# Side-chain changes in a minibinder against ribosomal protein uS7

A surface that mixes charged side chains with exposed hydrophobic ones asks a binder to match both charge and shape. Such a site lies on small ribosomal subunit protein uS7 from Desulfatibacillum aliphaticivorans, the target of this 87-residue minibinder. All structures and binding effects described here were computed, and are plausible estimates rather than measurements.

Target: MPRRREVPKREVLPDSRYNSELVAKFVNVIMRDGKKSVAEGILYDAFDIMEERTKEAPLEIFEKAINNIKPVIEVKSRRVGGSTYQIPMEVRANRRTALAMKWIMTYSRSRSEKKMSAKLAGELLDAYNNRGASIKKKEDTHRMAEANKAFAHYRW

Starting binder: EDEDDEDLDEEQKEEKRVMKAMREKFAPQMIKIGKIIHKILKKGKKSEEDEKELAQLFKLLRIGKSVYSEKRWEKVRRKVIRAILGQ

Backbone model:
């Protein structure tokens, strides 16, 4: 049987404009078909929109938005004795960041604004203010884990 | 048709399966809670401990409801209400 191998963790070089590894990681999440410069343009344009609208540093907005979306707990399937169970599990730090970034992109794409940069800026600003679809997803994820734990602990 | 499913990656598909499995597990548990509520309500005189247990059971139903969409909840709610009424 094939064995799963742990993939080595790669260092991400900081982005050239904000000197941020977090920004660089998110560029990789946006990127399609290896087109890094297109992804960078989208993100930097979104940051410019955020700065224009708020008069605040866009990197700070971005960092807080990501932190607000990060889930702490989620429900995962686990195999025990040949059976599969759904259990609440604490989310590892690197996965928290990955999930937040994935949700931002997923829900940005479904927004009504015309340009992707405007969609992304809107979603990030909503998340910064603890609102929007990405925050809703985090809340739903936590709500599901809370329900799973509550029902598992009730003595019938 | 299935355009939403075609746009999902493997992790998103797995997440949907996990959510579905949880909802399927929770529904019979909430119906069972409804039956326990019925037994307590059927008592003629309820103790202070009975009232505390009822509050806990209704809180558990609110928690369980929170993991369903409005549409999915409607189907489960009918069964839970029937259980509470002893039907």
């Amino acid at each position: 049987m094939p064995r799963r191998r742990e993939v080595p963790k790669r260092e991400v070089l900081p982005d050239s404009r904000y000197n941020s590894e977090l920004v660089a990681k998110f560029v990789n999440v946006i990127m399609r078909d290896g087109k890094k410069s297109v992804a960078e343009g989208i993100l930097y344009d979104a940051f410019d929109i955020m700065e224009e609208r708020t008069k605040e540093a866009p990197l700070e907005i971005f960092e807080k938005a990501i932190n607000n979306i990060k889930p702490v707990i989620e429900v995962k399937s686990r195999r025990v004795g040949g059976s599969t169970y759904q259990i609440p599990m604490e989310v590892r730090a690197n996965r928290r960041t990955a999930l937040a970034m994935k949700w931002i992109m997923t829900y940005s794409r479904s927004r009504s604004e015309k340009k992707m940069s405007a969609k992304l800026a809107g979603e990030l600003l909503d998340a910064y203010n603890n609102r929007g679809a990405s925050i809703k997803k985090k809340e739903d994820t936590h709500r599901m884990a809370e329900a799973n734990k509550a029902f598992a602990h009730y003595r019938w | 048709e299935d355009e939403d499913d075609e746009d999902l990656d493997e992790e998103q598909k797995e997440e949907k399966r996990v959510m579905k499995a949880m909802r399927e597990k929770f529904a019979p548990q909430m119906i069972k809670i409804g039956k326990i509520i019925h037994k307590i309500l059927k008592k003629g005189k309820k103790s202070e401990e009975d009232e505390k247990e009822l509050a806990q059971l209704f809180k558990l139903l609110r928690i369980g409801k929170s993991v369903y969409s409005e549409k999915r909840w409607e189907k489960v709610r009918r069964k839970v209400i029937r259980a509470i009424l002893g039907q």

1. The first candidate combined F26L and E53P. Binder F26, in helix 1, had rested on target A147 and F151, while E53, in helix 2, had hydrogen-bonded to target Y154. Put simply, the pair made predicted binding far weaker and was dropped. The binder could not be placed reliably. Losing the ring or introducing a helix-disrupting proline could each have been responsible.

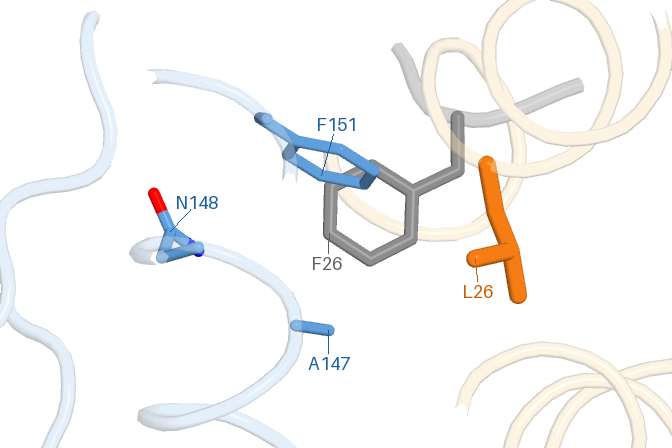
F26L beside target A147, N148 and F151, with the old side chain gray, the new one orange and target residues blue. These views use one predicted model apiece and draw its polar contacts as dashes; the text follows the consensus of the predictions, so the two can differ.

2. E14Q and M22F both altered helix 1, where E14 had grazed target S77 and M22 had nestled among target V75, Q86, M144 and N148. Modelled binding worsened greatly, and neither change was kept. No dependable pose emerged. A rigid ring may not fit where flexible methionine did, although M22F was not tested alone.

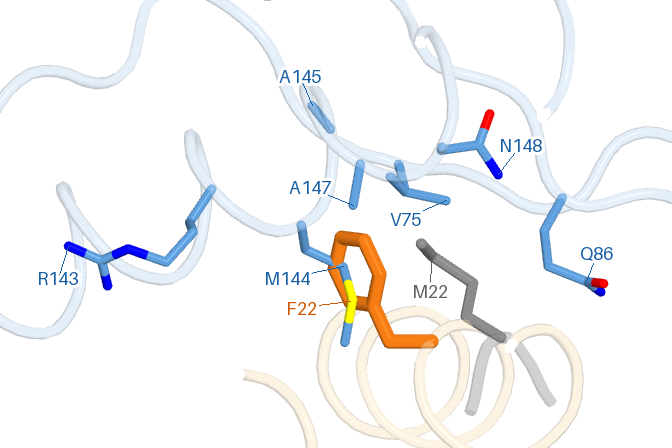
M22F laid onto the earlier pose, near target V75, Q86, M144 and N148.

3. D9N neutralized a binder loop residue that had formed a salt bridge with target K102. The variant lost predicted affinity and was set aside. Its position on the target was uncertain. Because asparagine is close to aspartate in size, the missing charge was the likely cause.

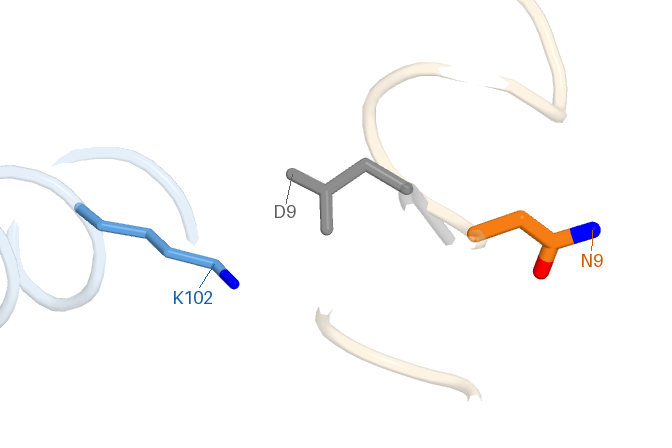
D9N beside target K102.

4. P28K replaced a helix 1 proline with no lasting target contact, and S66E replaced a helix 2 serine lying against target R143. Together they were predicted to make the binder stick far more tightly, giving the best design so far. E66 added a salt bridge to target R143, while K28 found no steady partner. Binder Q12 gained a hydrogen bond to target T106 and F26 reached target M144, though V18 left target V75. The new charge pair, a more regular helix without proline, or both could explain the gain.

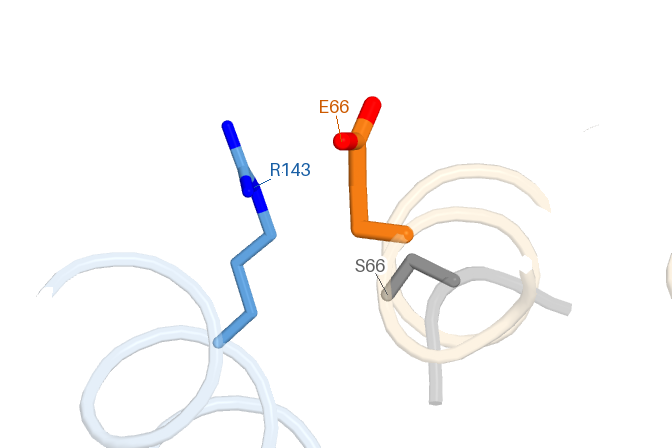
S66E beside target R143.

5. L60F enlarged a helix 2 residue seated against target A150, F151 and Y154. Computed binding worsened sharply, so leucine stayed. F60 touched the same residues, but binder E53 lost its hydrogen bond to target Y154. The bulkier ring may have disturbed the fit around that tyrosine.

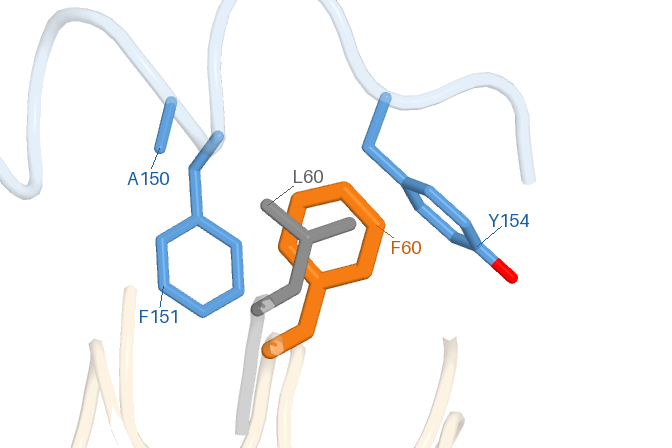
L60F with target A150, F151 and Y154.

6. Q56E charged a helix 2 residue that had leaned on target Y154. The variant roughly kept its predicted affinity and was not adopted. E56 made the same contact, suggesting that an amide and a similarly shaped acid served about equally well.

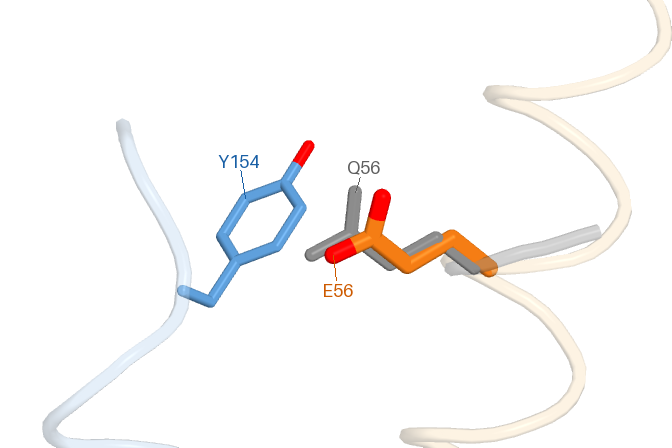
Q56E beside target Y154.

7. V67L lengthened a helix 2 side chain touching target M144. In short, the binder was expected to stick less tightly, and valine remained. L67 also reached target R143 and A147, and binder I36 met target W156. However, binder E11, M22 and I63 lost contact with target R95, N148 and A150, respectively. The extra bulk probably shifted how the binder sat.

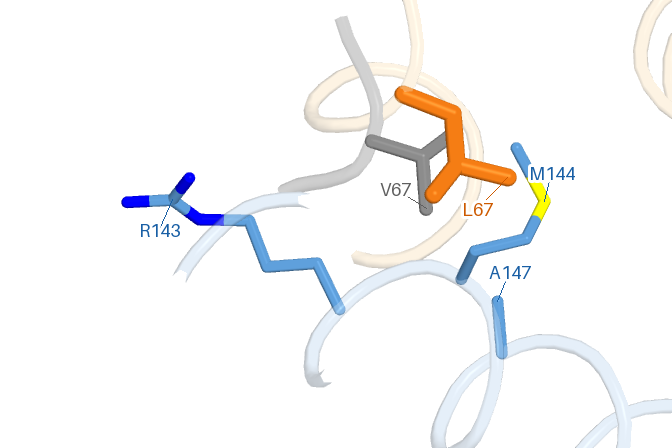
V67L with target R143, M144 and A147.

8. Q29V changed a helix 1 residue lying against target F151 and W156. Binding worsened in the prediction, and the change was discarded. V29 kept both partners and added target Y154, while binder I63 reached target E146. Binder I33 lost target F151, however, and the polar links from binder E11 and Q12 to target R95 and T106 disappeared. Short, branched valine may have altered the seating of the helix.

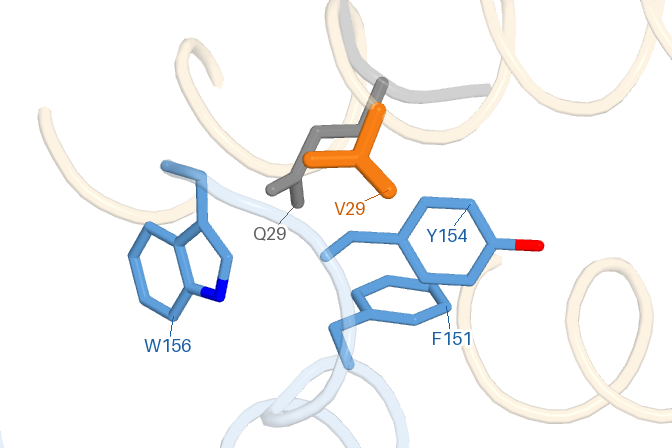
Q29V with target F151, Y154 and W156.

9. E15R reversed the charge of a helix 1 residue salt-bridged to target K137. The variant suffered a large loss of predicted affinity and was rejected. No trustworthy bound arrangement was found. Arginine probably turned attraction to the lysine into repulsion.

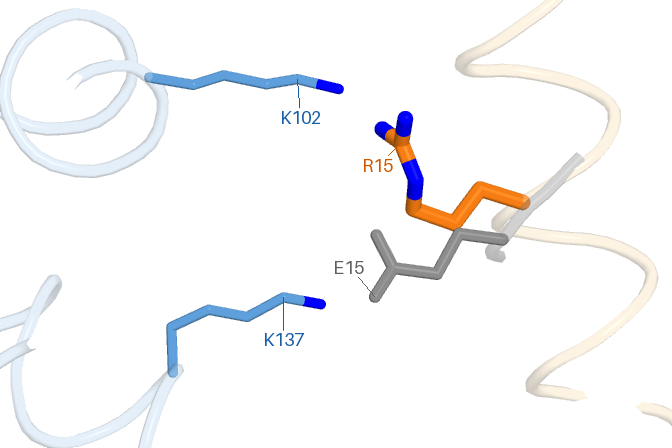
E15R laid onto the earlier pose, near target K102 and K137.

10. Y68F removed the hydroxyl from a binder loop residue with no persistent target contact. The modelled binder stuck more tightly and became the best design so far. F68 likewise had no steady partner, but binder R23 now touched target M144 and I63 touched target E146. Any benefit seemed indirect, and the contacts did not reveal its origin.

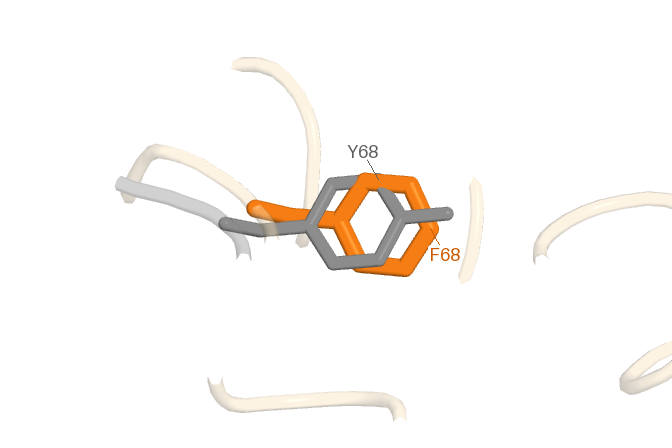
Y68F, with no target residue near enough to draw.

11. D4L replaced an acidic binder loop residue that had no regular contact with the target. Predicted binding worsened, so aspartate was retained. L4 made no lasting contact either, and binder M22 lost touch with target N148. Nothing at the changed position explained the result.

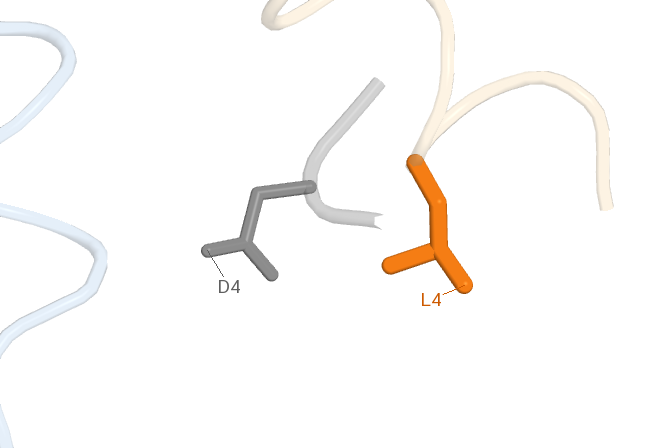
D4L, with the old binder laid onto the new pose and no target residue close enough to show.

12. E15F and F26T came together in helix 1. E15 had paired with target K137, and F26 had covered target M144, A147, N148 and F151. Computed affinity fell steeply, and both changes were dropped. The binder had no well-defined placement. Removing either the salt bridge or the broad aromatic contact might have sufficed.

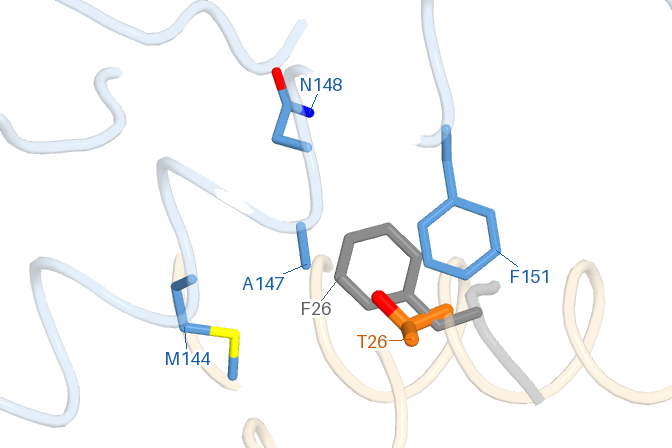
F26T with target M144, A147, N148 and F151.

13. F26L returned alongside I33G. Binder F26 had spanned target M144, A147, N148 and F151, and I33, further along helix 1, had met target F151 and W156. Put simply, predicted binding became far weaker, and the pair was discarded. L26 retained only target A147 and F151, and G33 merely brushed target W156, although binder K32, L57 and L60 formed new interactions with that tryptophan. Reduced hydrophobic packing and a helix loosened by glycine were both plausible causes.

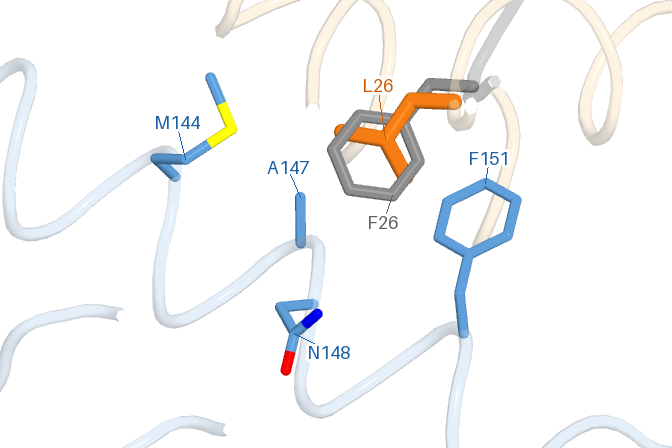
F26L with target M144, A147, N148 and F151.

14. Q29G in helix 1 accompanied L57F in helix 2. Q29 had contacted target F151 and W156, and L57 had contacted target Y154. Modelled binding worsened greatly, so neither was carried forward. The pose was too uncertain to interpret. Glycine may have removed useful packing, or phenylalanine may have crowded the tyrosine.

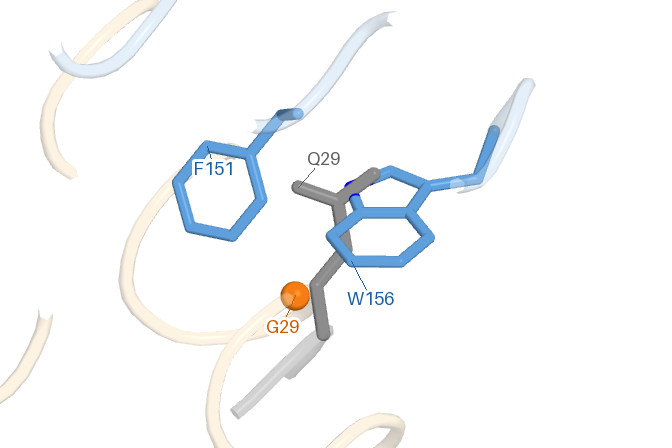
Q29G with target F151 and W156.

15. D4H altered a binder loop position without a steady partner, and K32R altered a helix 1 residue resting on target W156. The variant kept about the same predicted affinity and did not replace the best design so far. H4 remained unengaged and R32 preserved the contact, presumably because arginine, like lysine, can lie along an aromatic ring.

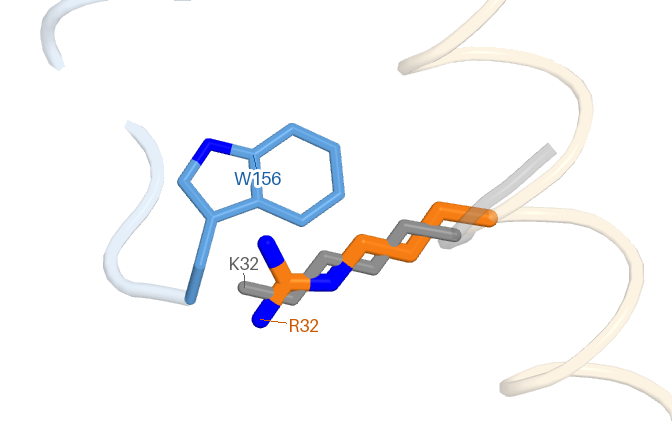
K32R beside target W156.

The best design overall carried P28K, S66E and Y68F. It was predicted to bind far better than the starting binder, with a confidently modelled interface.

Final binder: EDEDDEDLDEEQKEEKRVMKAMREKFAKQMIKIGKIIHKILKKGKKSEEDEKELAQLFKLLRIGKEVFSEKRWEKVRRKVIRAILGQ

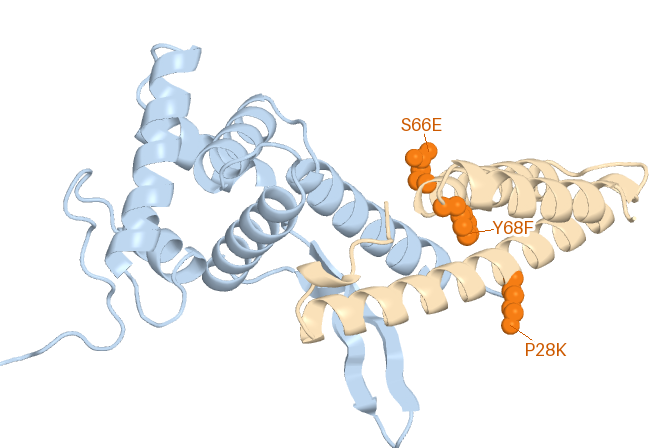
The final complex, with the target pale blue, the binder pale orange and side chains that differ from the start as orange spheres.

The predictions favored acidic binder residues facing the target's basic ones: D9 at K102, E11 at R95 and K102, E15 at K137, and E66 at R143. Single changes supported this at binder positions 9 and 15, whereas E11 was never varied and E66 arrived together with K28. They also favored close hydrophobic packing by binder M22, F26, I33, L57, L60 and V67 across target M144, A147, F151, Y154 and W156, although the first four were changed only in pairs. Glutamine was preferred to valine at binder position 29, and phenylalanine to tyrosine at 68, while 56 and 32 tolerated similarly shaped replacements. On this computed evidence, a binder should avoid losing its paired negative charges, adding bulk at 60 or 67 and, less certainly, shrinking F26 or placing glycine or proline in its contacting helices.